The target is a cystatin from a carp-like fish (Cyprinoidei), a member of a family of cysteine protease inhibitors. Its binding site spans one side of a helix, the adjoining strands and several loops. The binder is a nanobody of 117 residues.

Target sequence: MNTEMLKCGEWTPEEPITPEEEDICLKMKSDIEKKAGVTFKAYIPLSFRTQLVSGTNHLVKVYVGVGVCVHAMIYEALPCSGRKMTVTGVQHPKIACEPLIPFGH

Starting nanobody: EVQLVESGGGLVQPGRSLTLSCAASGSTSGVSFAGWYRQAPGKQRELVAAISIRSTYYADSVKGRFTISRDNAKNSIYLQMNSLRPEDTALYYCARLIVRGGVYIYWGQGTQVTVSS

Folding the sequences together gives this model.
């Protein structure tokens, strides 16, 4: 029985931010601000979820001040496609304790 | 289970300094950030300062006066509060956010800071 294999297409549980995921959040800040329509004074990445597809979807939670977070969907293409990153969606404002729930279709 | 113990509160005159300490016991994996909140009588609890892997946050009302720091060897965080004002009077809470399928906040009991002549 091979119950430990991670299936493609499944979302990981919400996990605390890592240095790699924090770097992604920081790199994509201006793109996230563009989709949210606001420039953030506070920007502290908190947590994330990932989904393996043809590439990786990163669903990230970033604290942006005054008890508010932004949830952002970031697509990271495969290395053979240059690892291009695109912010595909944002949800703002969100309350800081709201769970990361995949969105989009 | 994480337990948080704050210390360092007290009564001080305006313009003076205090250092708050928060020690954690029963440390577990999954902590996203640690921080200080405060609640004055009749007001909502507000985030004062927070620290994560490489990011810090300060409320506008304390920026430039308060500094958060971490000592991983002692599993502790600190809040250096300089140039204290009467409006800083509040019950100060240490908090840690643990992410495990969701965000969970653990609170200390709080330490009182009173800034008064």
């Amino acid at each position: 029985m091979n119950t430990e294999m991670l299936k493609c297409g499944e979302w990981t549980p919400e996990e605390p931010i890592t240095p790699e995921e924090e770097d992604i959040c920081l790199k994509m800040k201006s793109d996230i601000e563009k989709k949210a329509g606001v420039t953030f004074k506070a920007y502290i990445p908190l947590s994330f979820r990932t989904q393996l597809v043809s590439g990786t979807n990163h669903l990230v939670k970033v604290y942006v001040g005054v008890g508010v977070c932004v949830h952002a969907m970031i697509y990271e293409a495969l290395p053979c496609s240059g690892r291009k990153m695109t912010v595909t969606g944002v949800q703002h404002p969100k309350i800081a304790c709201e769970p990361l729930i995949p969105f989009g279709h | 289970e994480v337990q948080l113990v704050e210390s360092g509160g007290g009564l001080v005159q305006p313009g003076r300094s205090l250092t708050l300490s928060c020690a954690a016991s029963g440390s577990t994996s999954g902590v996203s950030f640690a921080g200080w909140y405060r609640q004055a009588p009749g007001k909502q609890r507000e985030l004062v300062a927070a620290i994560s892997i490489r990011s810090t946050y300060y409320a506008d009302s304390v920026k430039g006066r308060f500094t958060i720091s971490r000592d991983n060897a002692k599993n502790s965080i600190y809040l250096q509060m300089n140039s204290l004002r009467p409006e800083d009077t509040a019950l100060y809470y240490c908090a840690r956010l643990i992410v495990r399928g969701g965000v969970y906040i653990y609170w200390g009991q709080g330490t009182q800071v009173t800034v008064s002549s």

None of these binders has been made or tested, so all structures and outcomes are predictions. Residues are numbered sequentially along each chain, not by an antibody scheme. Each candidate makes one substitution in the working design, the best sequence so far, and is carried forward only if it ranks higher.

## Candidate 1: I53R

Problem: Is predicted binding up, down or flat after I53R in CDR2?

Solution: Down. Isoleucine rests against target I17, T18 and P19, whereas the arginine variant cannot be placed reliably. A long, charged side chain probably suits this largely nonpolar patch poorly.

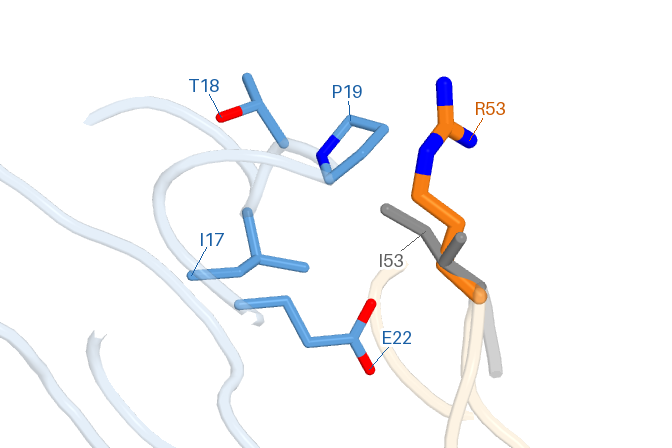
I53R near target I17, T18, P19 and E22, with the old side chain gray, the new one orange and target residues blue. Here and below, any dashes link polar atoms that lie close in one sampled model; only those that persist from model to model count as bonds in the text.

## Candidate 2: R54Y

Problem: Is the CDR2 variant R54Y predicted to bind more strongly than the working design?

Solution: No, weaker. Arginine hydrogen-bonds to the backbone of target P19 and forms a salt bridge with target D23. With tyrosine, no dependable binding geometry emerges. A rigid ring may be unable to supply these polar contacts.

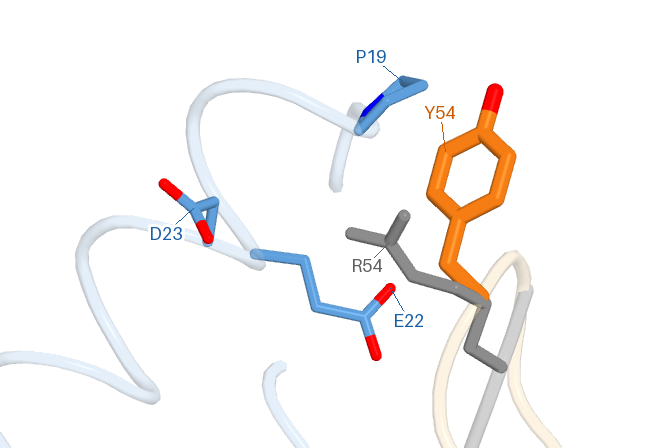
R54Y beside target P19, E22 and D23.

## Candidate 3: I53T

Problem: What does I53T in CDR2 do to predicted affinity?

Solution: It lowers it. Isoleucine's packing against target I17, T18 and P19 gives way to an uncertain pose. Since both threonine and arginine fall short, this position seems to prefer a hydrophobic side chain.

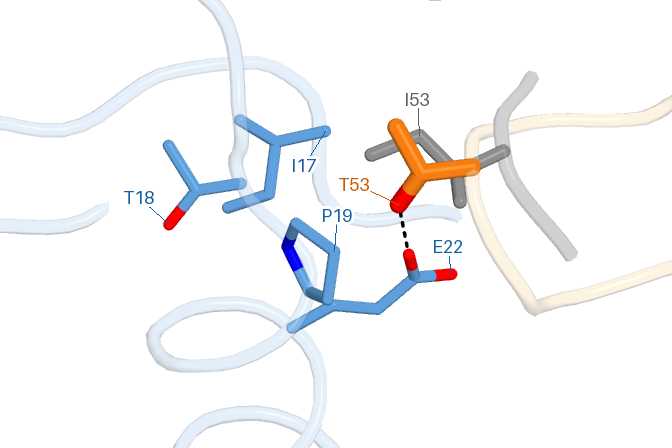
I53T beside target I17, T18, P19 and E22.

## Candidate 4: S32A

Problem: Up, down or flat: modelled binding after S32A in CDR1?

Solution: Flat. Alanine loses serine's hydrogen bond to the backbone of target L46 but still leans on that residue. The hydroxyl appears dispensable, though with nothing gained, serine stays.

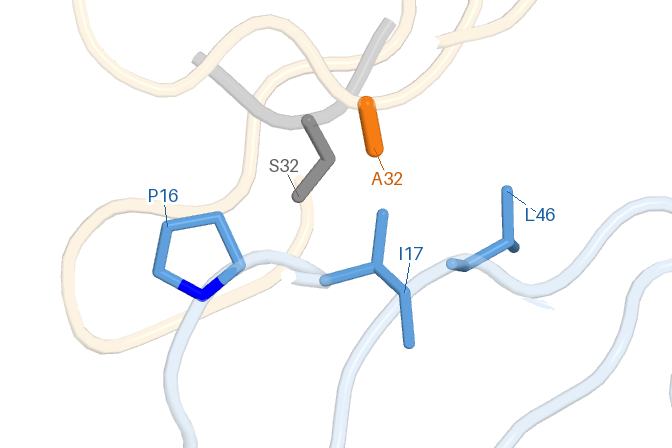
S32A near target P16, I17 and L46.

## Candidate 5: L97F

Problem: Is the CDR3 variant L97F expected to bind more strongly than the working design?

Solution: Yes, stronger. Leucine has no consistent contact, while phenylalanine reaches target L46 and Y63. The larger ring probably covers this hydrophobic strand surface better, even though binder framework residue L47 loses contact with target Y63. L97F joins the working design.

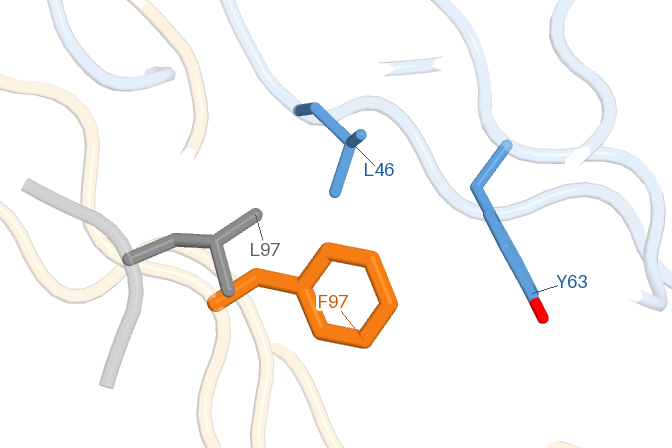
L97F beside target L46 and Y63.

## Candidate 6: T56I

Problem: What does T56I in CDR2 do to computed affinity?

Solution: Nothing meaningful. Neither side chain holds a contact with the target, so the added hydrophobicity presumably finds no partner. Threonine stays.

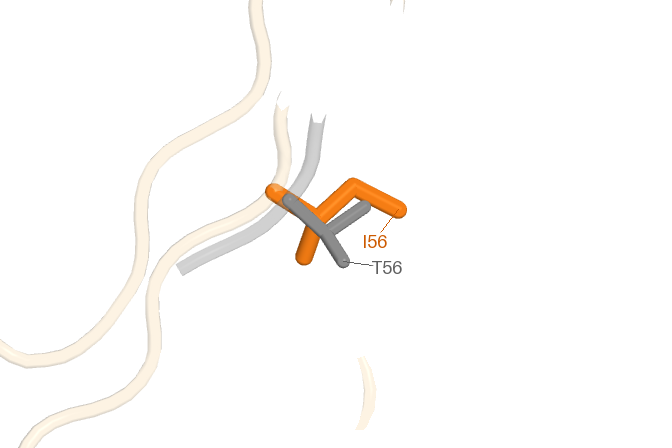
T56I, with no target residue close enough to draw.

## Candidate 7: I105E

Problem: Is predicted binding up, down or flat after I105E in CDR3?

Solution: Up, by a wide margin. Isoleucine makes no lasting contact and glutamate only grazes target A96 and C97, too little to explain the gain. Elsewhere, binder Y37 now meets target V66, binder R54 adds a salt bridge to target E22, and binder G101 and target E14 form a hydrogen bond between their backbones. The benefit may therefore be indirect, through how the nanobody sits. I105E is carried forward.

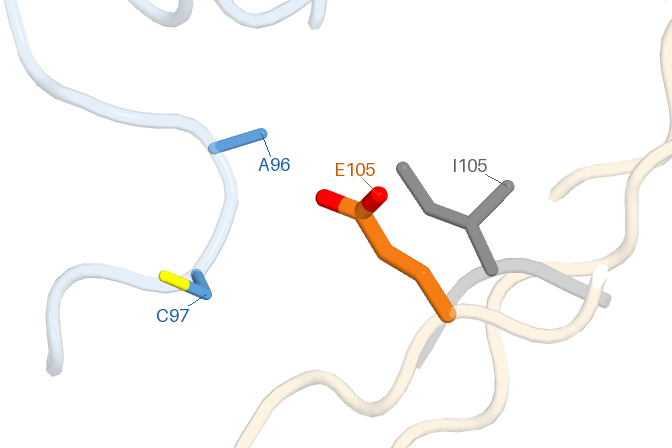
I105E near target A96 and C97.

## Candidate 8: R54Q

Problem: Is the CDR2 variant R54Q a stronger predicted binder than the working design?

Solution: No, equivalent. Arginine's salt bridges to target E22 and D23, and its backbone hydrogen bond to E22, give way to packing against target P19 and E22 and a hydrogen bond to D23. Binder S55 and G101 also lose backbone hydrogen bonds. A flexible polar side chain apparently suffices here without a charge. Arginine stays.

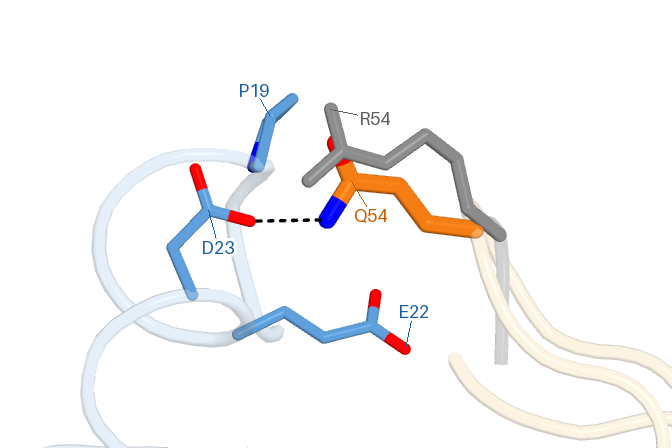
R54Q beside target P19, E22 and D23.

## Candidate 9: F33V

Problem: What does F33V in CDR1 do to modelled affinity?

Solution: It lowers it. Phenylalanine spans target I44, L46 and Y63, but valine misses Y63, probably because it is too short. The three contacts gained elsewhere with I105E also vanish. New packing of binder S32 against target P16 and binder V103 against target L46 does not compensate.

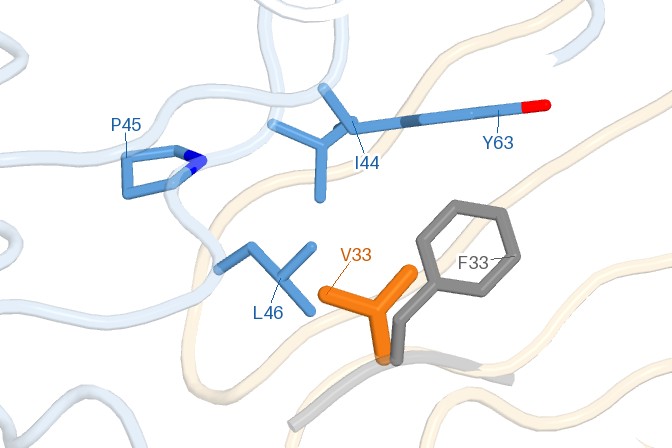
F33V beside target I44, P45, L46 and Y63.

## Candidate 10: S55R

Problem: Up, down or flat: computed binding after S55R in CDR2?

Solution: Flat. Serine hydrogen-bonds to target E22, while arginine lies against target E22 and L26. Binder I53 gains a contact, and binder R54, Y57 and G101 each lose one. The exchanges seem to cancel, and serine stays.

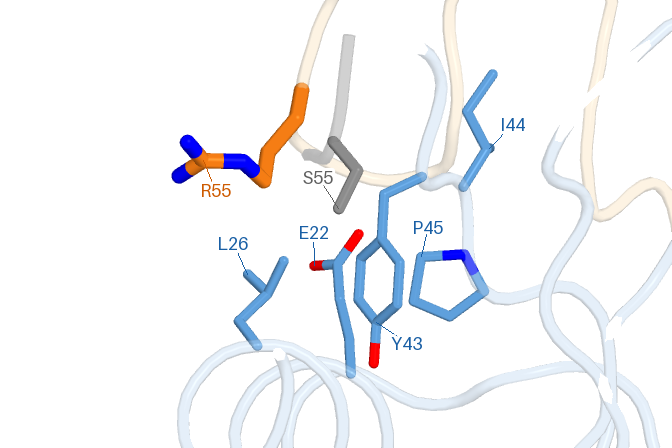
S55R near target E22, L26, Y43, I44 and P45.

## Candidate 11: S52G

Problem: Is the CDR2 variant S52G predicted to bind more strongly than the working design?

Solution: Yes, stronger. Glycine gives up serine's hydrogen bond to target E22 and only brushes target I44, with which binder Y57 loses contact. However, binder I53 now rests against target E22. Removing the side chain may let the loop settle more comfortably on the helix. S52G joins the working design.

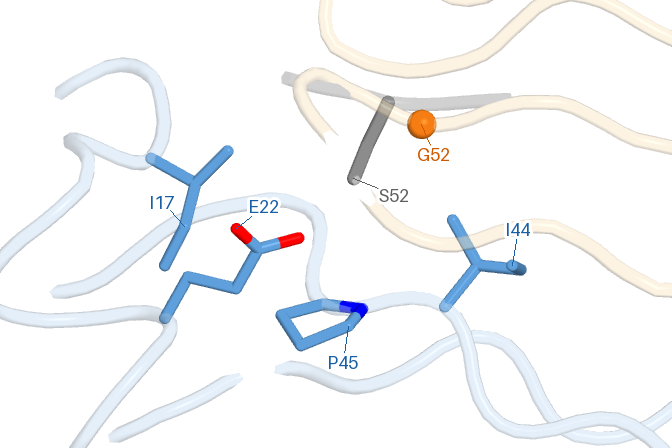
S52G near target I17, E22, I44 and P45.

## Candidate 12: F33I

Problem: What does F33I in CDR1 do to predicted affinity?

Solution: It lowers it. Isoleucine keeps target I44 and L46 but loses Y63. Binder S32 also lets go of target L46, although binder F97 picks up target A96. Hydrophobicity without the ring's reach appears insufficient.

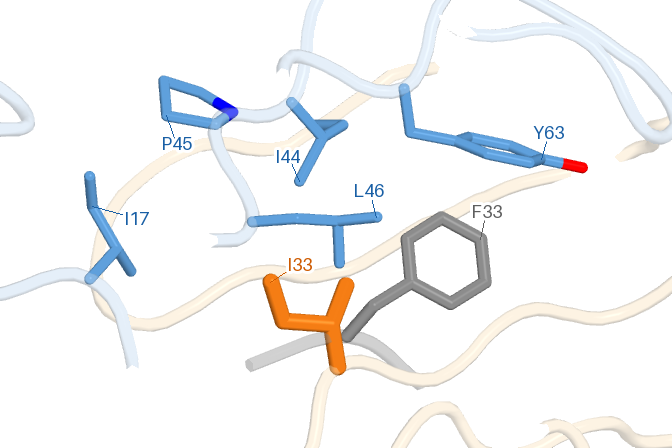
F33I near target I17, I44, P45, L46 and Y63.

## Candidate 13: F33V

Problem: With binder G52 now in place, is modelled binding up, down or flat after F33V?

Solution: Down. Valine again retains target I44 and L46 but misses Y63. Binder S32, Y37 and I53 lose packing, while binder F97 gains target A96. Losing Y63 is common to every replacement of binder F33, making it a plausible cause.

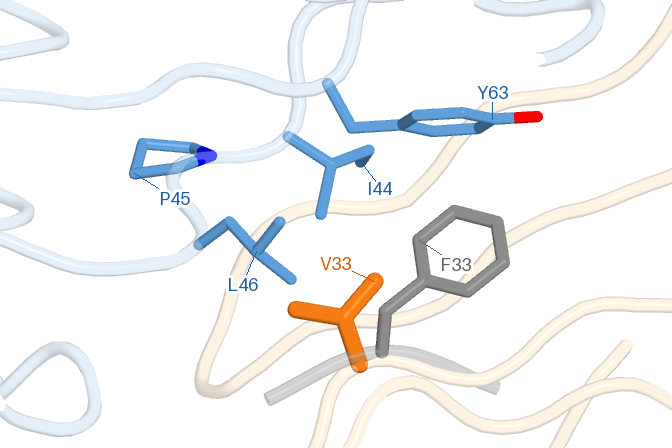
F33V near target I44, P45, L46 and Y63.

## Candidate 14: G52A

Problem: Is the CDR2 variant G52A expected to bind more strongly than the working design?

Solution: No, weaker. Glycine skims target I44, and alanine adds only faint contact with target E22 and P45. Binder Y57 regains target I44 while binder I53 loses target E22, reversing the shift seen with S52G. Even a methyl group seems to hinder the loop's fit.

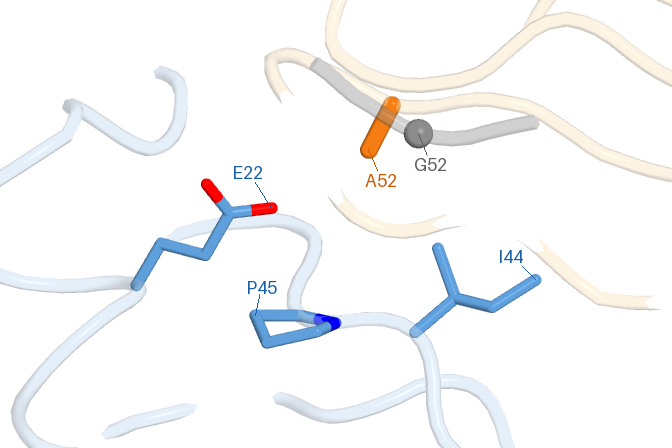
G52A beside target E22, I44 and P45.

## Candidate 15: G102I

Problem: What does G102I in CDR3 do to computed affinity?

Solution: Nothing meaningful. Glycine grazes target E14, and isoleucine extends that light touch to target C97 and P99, probably burying too little surface to matter. Glycine stays.

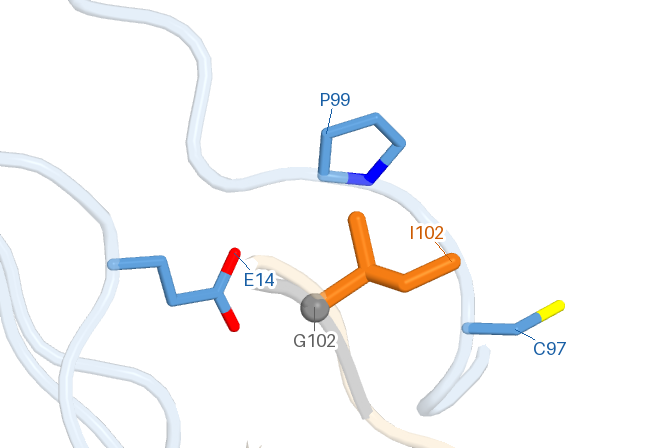
G102I near target E14, C97 and P99.

## Candidate 16: S32R

Problem: Up, down or flat: predicted binding after S32R in CDR1?

Solution: Flat. Arginine trades serine's contacts with target L46 for packing against target P16 and I17 and a hydrogen bond to the I17 backbone. Binder V103 gains target L46, while binder V99 loses target E14. The trade appears even, so serine stays.

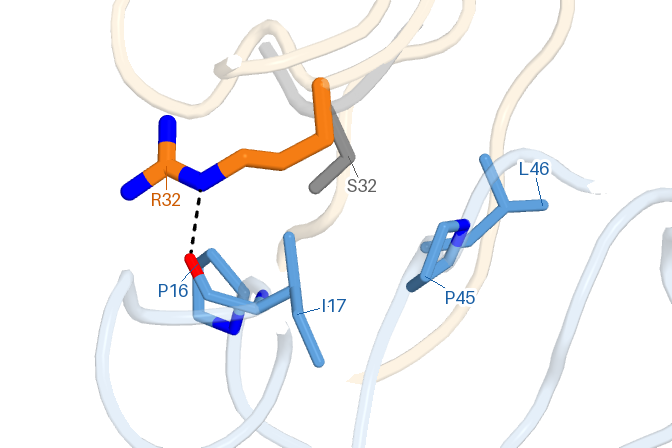
S32R near target P16, I17, P45 and L46.

## What the predictions favor

The best design combines S52G, L97F and I105E. It ranks far above the start, and its interface is predicted with confidence.

Final nanobody: EVQLVESGGGLVQPGRSLTLSCAASGSTSGVSFAGWYRQAPGKQRELVAAIGIRSTYYADSVKGRFTISRDNAKNSIYLQMNSLRPEDTALYYCARFIVRGGVYEYWGQGTQVTVSS

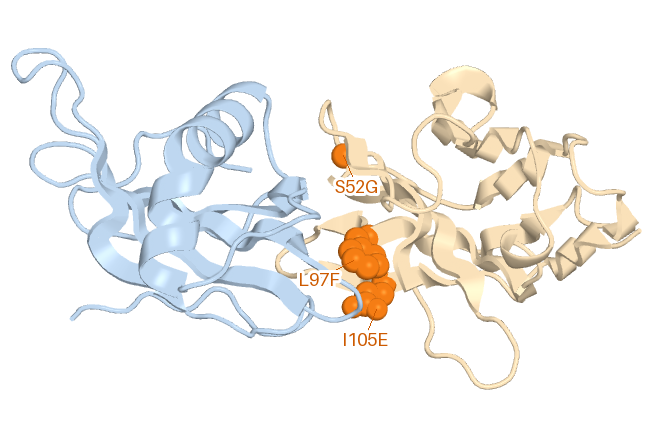
The final complex, with the target pale blue, the binder pale orange and side chains that differ from the start as orange spheres.

On the target's strands, the predictions favor aromatic rings at binder positions 33 and 97, both reaching target L46 and Y63. Near the helix, they favor glycine at binder position 52, a hydrophobic isoleucine at 53 and a flexible polar residue at 54, where arginine or glutamine can engage target D23. Glutamate at binder position 105 is strongly preferred to isoleucine, despite little direct contact.

Binder positions 32, 55, 56 and 102 tolerate the substitutions tried, without benefit. The choices to avoid, by these predictions, are shorter aliphatic residues at binder position 33, even small side chains at 52, arginine or threonine at 53, and tyrosine at 54.